# Minibinder variants against a DUF7718 domain-containing protein

The target is a bacterial DUF7718 domain-containing protein.

Target sequence: MKKDISFLYSLSSDLNDRLRVTATKKKGEISSFVVQYEAMIKDEWYGIVRYDTRHGFAHKDIIHANGRKDKQPLYFPNYSLAFTFAINDIKTLWRWYRYGYEKEMGVHE

Starting binder sequence: MTKAEKLKEVAKAFEKFQELAIKILDLMQELAEKNPESRKALDRFIEGYLSAMAAFQEFVKKELKKL

Co-folded model of the target and the binder:
Amino acid sequence: MKKDISFLYSLSSDLNDRLRVTATKKKGEISSFVVQYEAMIKDEWYGIVRYDTRHGFAHKDIIHANGRKDKQPLYFPNYSLAFTFAINDIKTLWRWYRYGYEKEMGVHE
Amino acid sequence: MTKAEKLKEVAKAFEKFQELAIKILDLMQELAEKNPESRKALDRFIEGYLSAMAAFQEFVKKELKKL
């Protein structure tokens, strides 16, 4: 049995920070997911941190202001545990991730 | 419990740790907004937290290789 999950969750009271979650469950287990932190900065939404399973393993991408991505493998016994970790990591650190991204955007010559 | 089951239990217990960290960091950041001297301590705390996350991932990686 297959089930799709899709939702947005607001991280801040001004609604400028959100968690985007999509996942597929198969036989009660997470078979794939995308978990992304998005921030509204200067009237545009930016993806800053993305966890996904697109390449057949769980991994974390740090998305930089210049478009470069740093990919990190995510190690868990199964995707359900990796999925929960990803959600909680963004809930814990979204202000830190936002701060780093804004600093990159504001680089002065 | 088997080794695999113990590793799953470690990861599940880590979820509880993350839930507390959300609350701790939310409150610490609110306090630091009103006190710049606290900001430096908060930055060190976040650096320590990130180091702990990296160590946790390395531990899980090594245990998964044994399975």

All structures and outcomes described here are computed predictions, and none comes from an experiment.

Round 1. The Q57V variant's affinity for the target is estimated to be far lower than that of the starting design, which serves as the reference until a variant outranks it. Gln57, on the binder's second helix, lies against target Tyr75 and forms a hydrogen bond with its backbone. Valine is shorter and has no polar group to make that bond. The variant cannot be placed on the target with confidence, so its contacts are unknown, and the missing bond is only a likely cause. Gln57 stays.

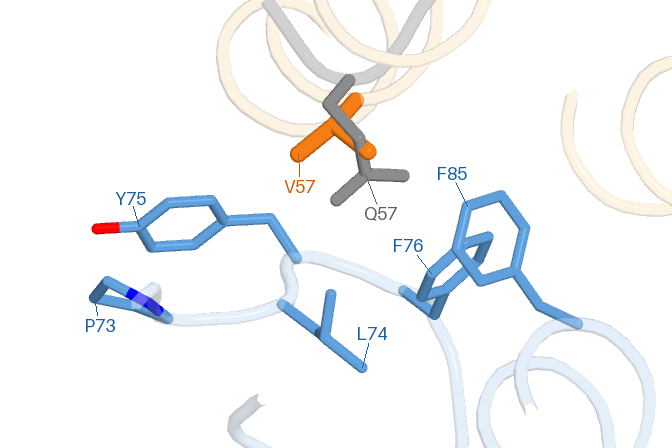
The Q57V edit, with the old side chain in gray, the new one in orange and target residues, including Tyr75, Phe76 and Phe85, in blue. These views use one predicted model apiece and draw its polar contacts as dashes; the text goes by what most predictions agree on, which may be fewer bonds.

Round 2. F14D is predicted to weaken binding to the target greatly. In the reference, Phe14 on the binder's first helix rests against target Phe85. With aspartate there, no reliable bound arrangement emerges. A reasonable inference is that a small, charged side chain both gives up the aromatic contact and is costly to bury beside a nonpolar ring. The edit is dropped.

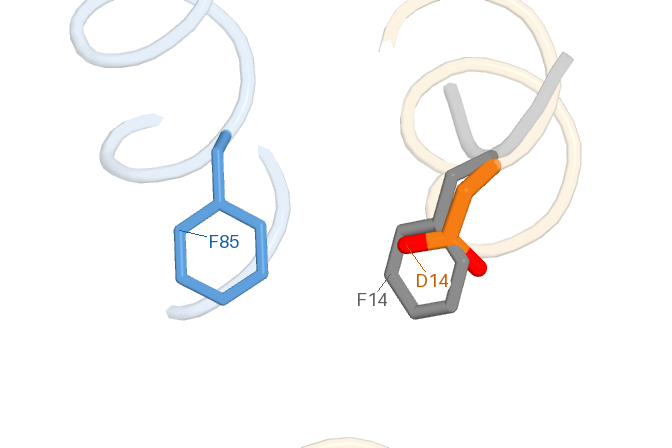
F14D beside target Phe85, with the variant superimposed on the earlier design's pose.

Round 3. The binder with Q18L is a much weaker predicted hit than the reference. Gln18, on the binder's first helix, touches target Phe85 and Asn88 and hydrogen-bonds to the Phe85 backbone. Leucine keeps both neighbors but cannot form the bond. Elsewhere, binder Leu50 gains contact with target Leu93, and binder Leu64 loses target Pro77. Since the local packing survives, the result suggests that the backbone hydrogen bond supplies much of this position's value. The reference keeps Gln18.

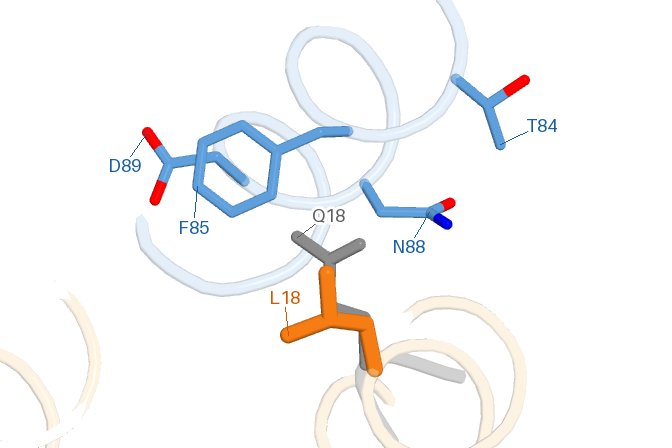
Q18L with target Thr84, Phe85, Asn88 and Asp89.

Round 4. The I46V variant's affinity is estimated to be higher than that of the reference. Position 46, on the binder's second helix, meets target Trp96 with either side chain, and the new contact appears farther along that helix, between binder Met53 and target Phe85. Valine is one carbon smaller than isoleucine and may let the helix settle more comfortably on the target, though the contacts do not establish this. The I46V variant becomes the reference.

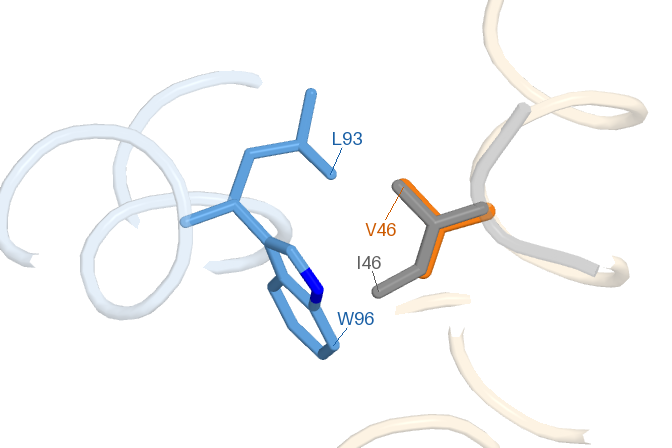
I46V with target Leu93 and Trp96.

Round 5. D43W leaves predicted binding essentially unchanged. Asp43, on the binder's second helix, only grazes target Trp96, whereas tryptophan lies against both Trp96 and Tyr99 of the target. The added aromatic contact brings no clear benefit, perhaps because it sits at the rim of the interface, where a large ring can remain partly exposed. The edit is not carried forward.

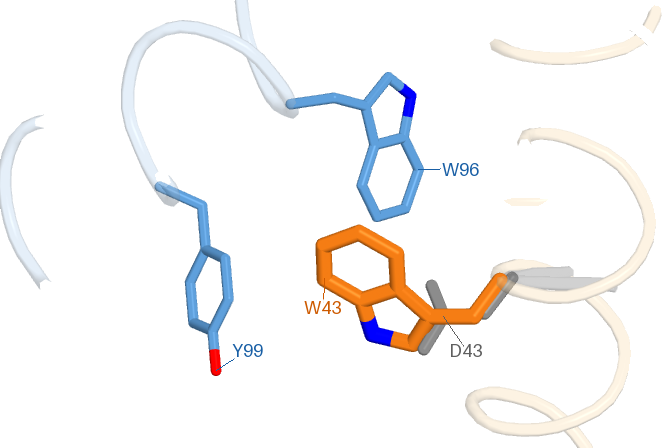
D43W with target Trp96 and Tyr99.

Round 6. With Q57N, the binder is modelled as a weaker hit than the reference. Asparagine retains the amide of binder Gln57, and it still touches target Tyr75 and bonds to its backbone, so the contacts alone do not explain the drop. The side chain is one methylene shorter and may make the same bond with poorer geometry. Taken with Q57V, this suggests that the position needs both a polar group and enough length to place it well. Glutamine is retained.

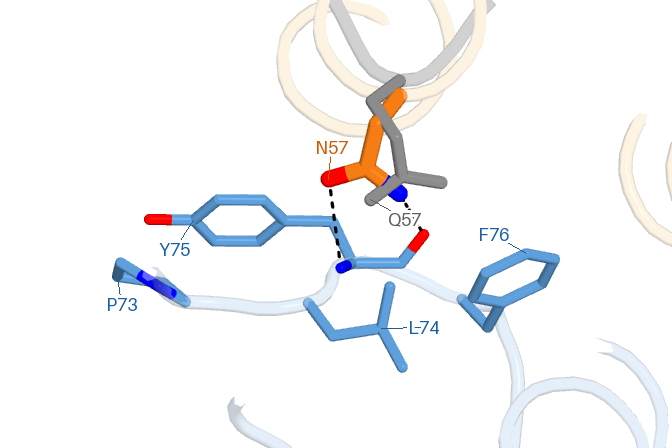
Q57N beside the target stretch from Pro73 to Phe76.

Round 7. The estimated affinity of the Q18F variant is far below that of the reference. Phenylalanine at binder position 18 still meets target Phe85 and Asn88, but the hydrogen bond to the Phe85 backbone is gone. Neighbors on the first helix also lose their partners: binder Phe14 leaves target Phe85, and binder Ile22 leaves target Asn88. The ring probably adds crowding to the cost of the lost bond, even with an aromatic target residue next to it. The reference is unchanged.

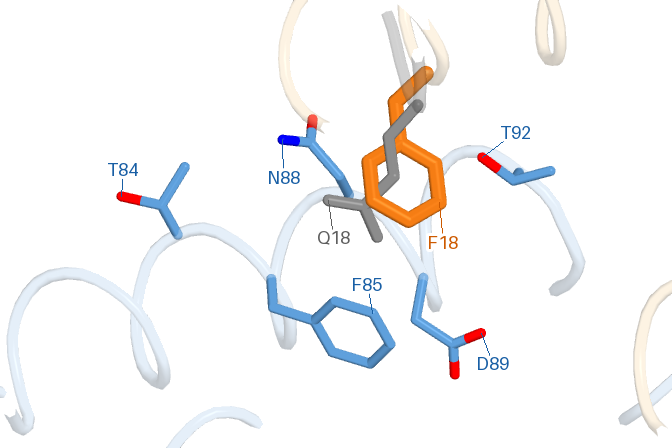
Q18F with target Thr84, Phe85, Asn88, Asp89 and Thr92.

Round 8. Q18L, now made in the reference that carries Val46, is again predicted to weaken binding sharply. Binder Leu18 touches target Phe85 and Asn88 without bonding to the backbone, and this time no contacts shift elsewhere. That makes it a cleaner argument for the hydrogen bond than round 3. Covering a polar backbone group without giving it a partner is generally unfavorable, and nonpolar contact does not appear to repay the cost here. The edit is set aside.

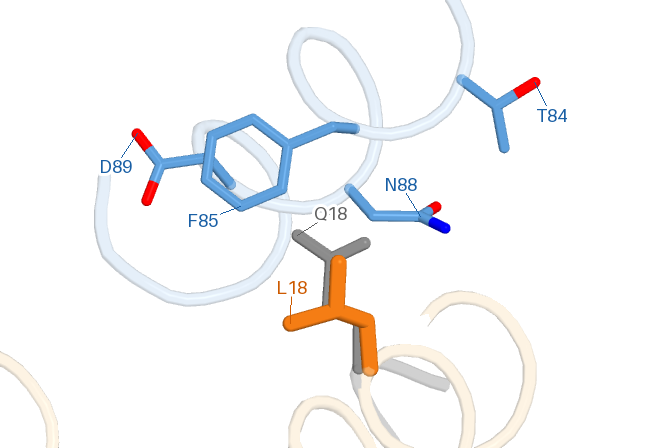
Q18L among target Thr84, Phe85, Asn88 and Asp89.

Round 9. The binder with A21Y is predicted to be a hit comparable to the reference. Ala21, on the binder's first helix, has only marginal contact with target Thr92, and the much larger tyrosine engages it no further. Elsewhere, binder Tyr49 gains a hydrogen bond to target Asp89, while binder Leu64 loses contact with target Pro77. Position 21 seems poorly placed to turn extra bulk into useful contact, and alanine stays.

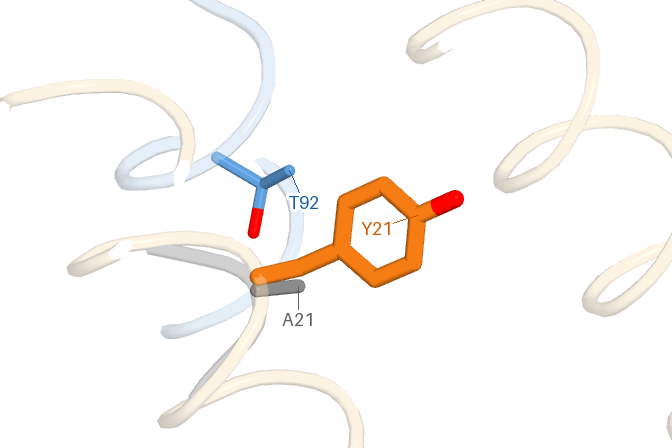
A21Y near target Thr92.

Round 10. The E15L variant's affinity for the target is estimated to exceed that of the reference. Glu15, on the binder's first helix, touches target Thr84. Leucine keeps that contact and also reaches target Leu81 and Phe85. This largely nonpolar face of the target helix probably suits a hydrocarbon side chain better than a carboxylate, which prefers to stay in water. The gain comes even though binder Ala11 loses target Leu81 and binder Leu64 loses target Pro77. E15L joins I46V in the reference.

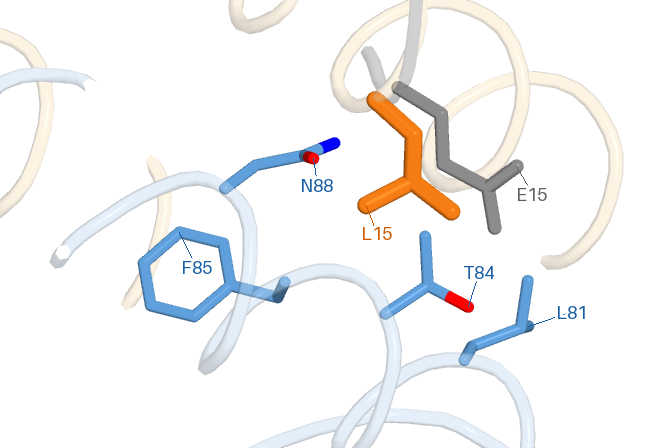
E15L with target Leu81, Thr84, Phe85 and Asn88.

Round 11. A52I leaves computed binding about where it was. Neither alanine nor isoleucine at this position on the binder's second helix makes lasting contact with the target. The extra nonpolar surface has no partner across the interface, which fits the neutral result. The reference keeps Ala52.

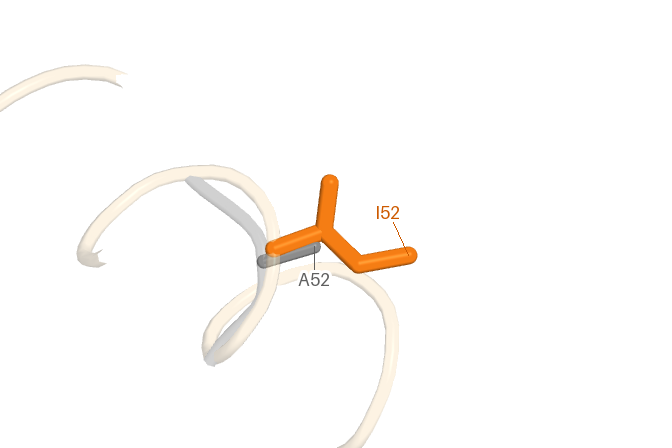
A52I, with no target residue close enough to be drawn.

Round 12. With I22M, the binder is expected to be about as strong a hit as the reference. Ile22, on the binder's first helix, sits against target Asn88, Lys91 and Thr92, and methionine keeps Lys91 and Thr92 but lets go of Asn88. Binder Gln18 meanwhile gains a hydrogen bond to target Asn88, and binder Leu15 loses target Leu81. These shifts may offset each other, and the site appears to accept either a branched or a flexible nonpolar side chain. Ile22 is retained.

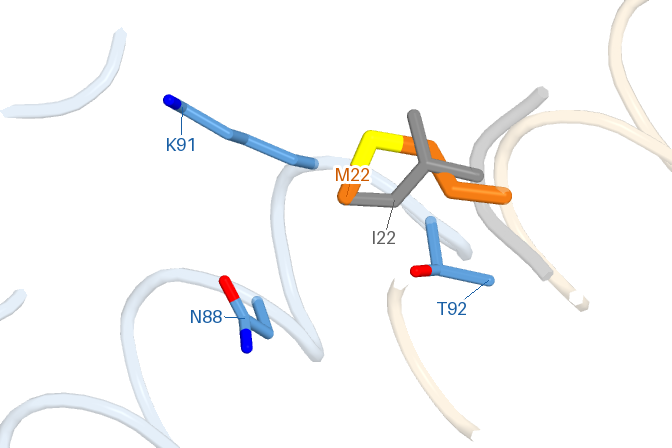
I22M with target Asn88, Lys91 and Thr92.

Round 13. The M53Y variant's affinity is estimated to be close to that of the reference. Met53, on the binder's second helix, touches target Phe85. Tyrosine keeps this contact, reaches target Asp89 and hydrogen-bonds to target Tyr51 and Lys60. In addition, binder Tyr49 bonds to target Asp89 and binder Phe56 meets target Phe85, while binder Leu15 loses target Leu81. The richer network yields no clear gain, possibly because the new hydrogen bonds do little more than replace bonds to water. The edit is not kept.

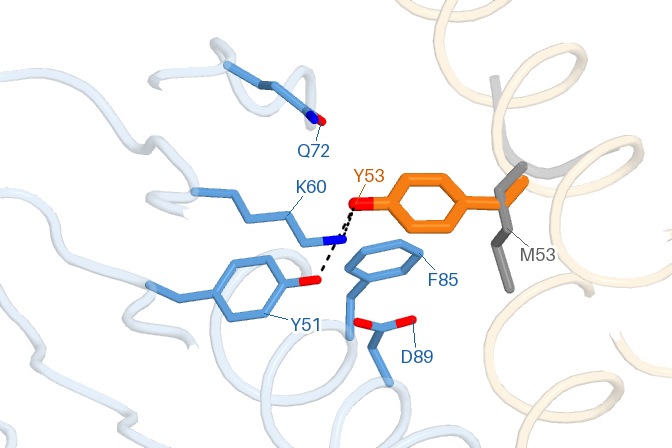
M53Y with target Tyr51, Lys60, Gln72, Phe85 and Asp89.

Round 14. K61I is predicted to weaken binding to the target. Lys61, toward the end of the binder's second helix, lies against target Tyr75, and isoleucine does too. The only contact lost is a distant one, between binder Ile22 and target Asn88, so the cause is unclear. A long, flexible, positively charged side chain may suit the tyrosine ring and the nearby solvent better than a branched nonpolar one. Lysine stays.

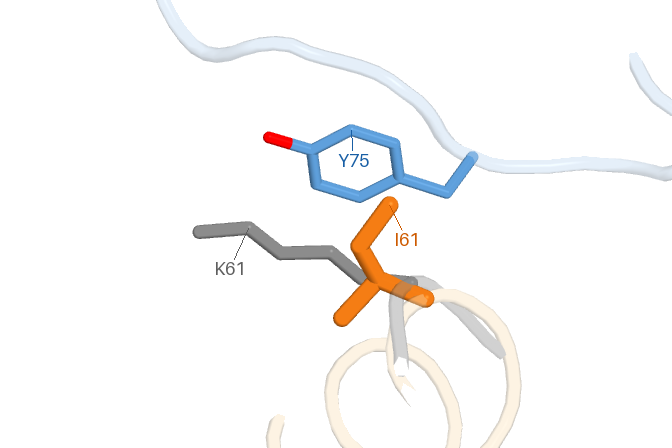
K61I beside target Tyr75.

Round 15. The binder with L20A is modelled as a hit on a par with the reference. Position 20, on the binder's first helix, has no consistent contact with the target before or after the edit. Alanine also favors helices, so trimming the leucine probably disturbs neither the fold nor the interface. The reference remains as it is.

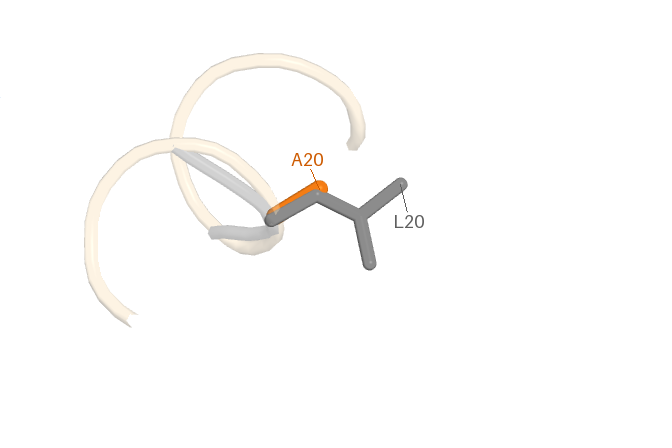
L20A, with no target residue near enough to appear.

Round 16. The M53K variant is estimated to have higher affinity than the reference. Lysine at binder position 53 preserves methionine's contact with target Phe85, and it also reaches target Asp89 and forms a salt bridge with it. Around it, binder Tyr49 hydrogen-bonds to target Asp89, binder Leu50 meets target Leu93, and binder Phe56 meets target Phe85. Against this, the new charge lies close to the positive target Lys60, binder Leu15 loses target Leu81, and binder Leu42 loses target Trp96. M53Y produces the same Tyr49 and Phe56 contacts without an improvement, which points to the salt bridge as the likelier source of the gain. M53K is carried forward with E15L and I46V.

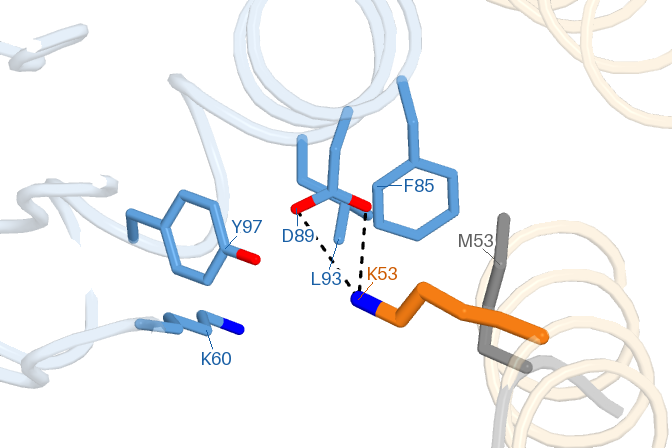
M53K with target Lys60, Phe85, Asp89, Leu93 and Tyr97.

Round 17. K61R leaves modelled binding much the same. Arginine at binder position 61 rests on target Tyr75 as lysine does, while binder Leu50 loses its contact with target Leu93. Since arginine is tolerated and isoleucine is penalized, the position seems to prefer a long, positively charged side chain, although these variants do not separate length from charge. The reference keeps Lys61.

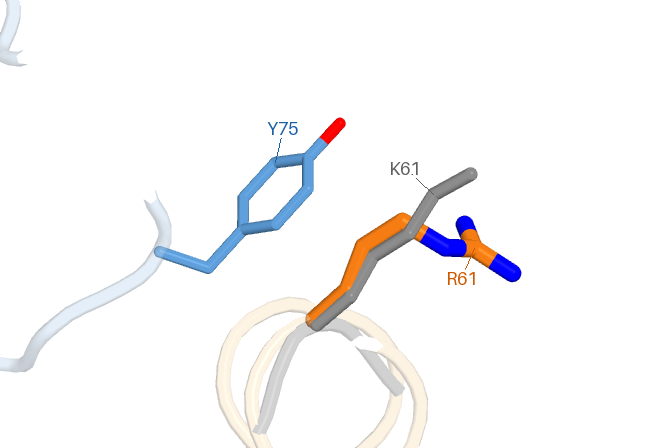
K61R beside target Tyr75.

Round 18. The binder with Q18S is a far weaker predicted hit than the reference. Serine hydrogen-bonds to target Asn88, but it loses glutamine's bond to the target Phe85 backbone and its packing against both residues. Binder Tyr49 also loses its bond to target Asp89, and binder Phe56 leaves target Phe85. Renewed contacts of binder Leu15 with target Leu81 and of binder Leu42 with target Trp96 do not compensate. Polarity alone seems insufficient here: serine, leucine and phenylalanine all lack the backbone bond, and all fall far behind. Gln18 is retained.

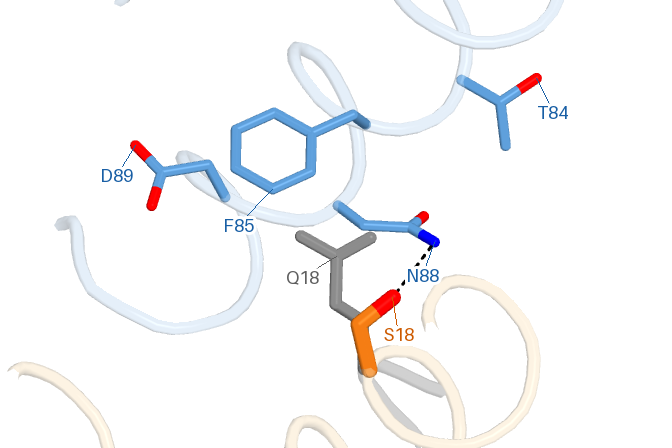
Q18S with target Thr84, Phe85, Asn88 and Asp89.

The best design of the series is the reference from round 16, which carries E15L, I46V and M53K. Its predicted binding is far better than that of the starting design, and its interface is modelled with confidence.

Final binder sequence: MTKAEKLKEVAKAFLKFQELAIKILDLMQELAEKNPESRKALDRFVEGYLSAKAAFQEFVKKELKKL

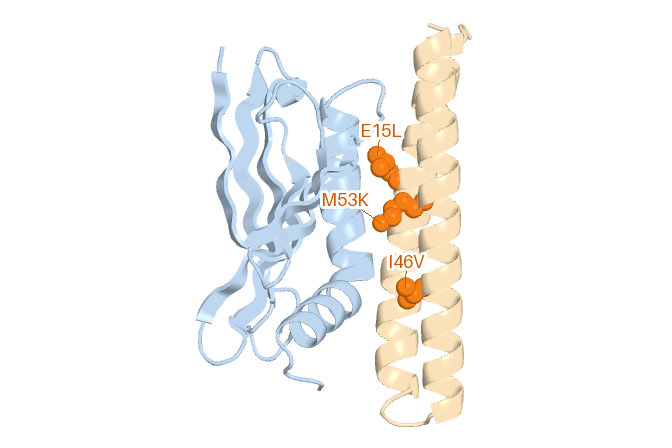
The whole final complex, with the target in pale blue, the binder in pale orange and the side chains that differ from the start as orange spheres.

The predictions favor a binder that covers the target's nonpolar surface while satisfying its backbone. Binder Gln18 bonds to the backbone of target Phe85, and binder Gln57 to that of target Tyr75. Every replacement tried at either position lowers predicted binding, even the closely related asparagine at 57. Around target Phe85, the favored binder residues are an aromatic Phe14, a nonpolar Leu15 and Lys53, whose long side chain touches the ring and pairs its charge with target Asp89. Binder Tyr49 and Phe56 also contact this patch, though neither is tested by an edit.

Toward one end of the interface, valine is preferred to isoleucine at binder position 46, against target Trp96, and either isoleucine or methionine serves at binder position 22, against target Lys91 and Thr92. Binder Asp26 adds an untested salt bridge to target Arg95. At the other end, binder Leu7, Lys8, Ala11, Val60 and Leu64 cover the target loop from Tyr75 to Pro77, and binder position 61 favors lysine or arginine.

The predictions argue against replacing either backbone-binding glutamine, putting aspartate at binder position 14, or putting isoleucine at 61. They show no clear reward for added bulk at binder positions 21, 43 and 52, or for trimming position 20. Extra contacts are not enough in themselves, as D43W and M53Y illustrate, and the favored edits appear to be those that match a side chain's size, polarity or charge to the target surface it already faces.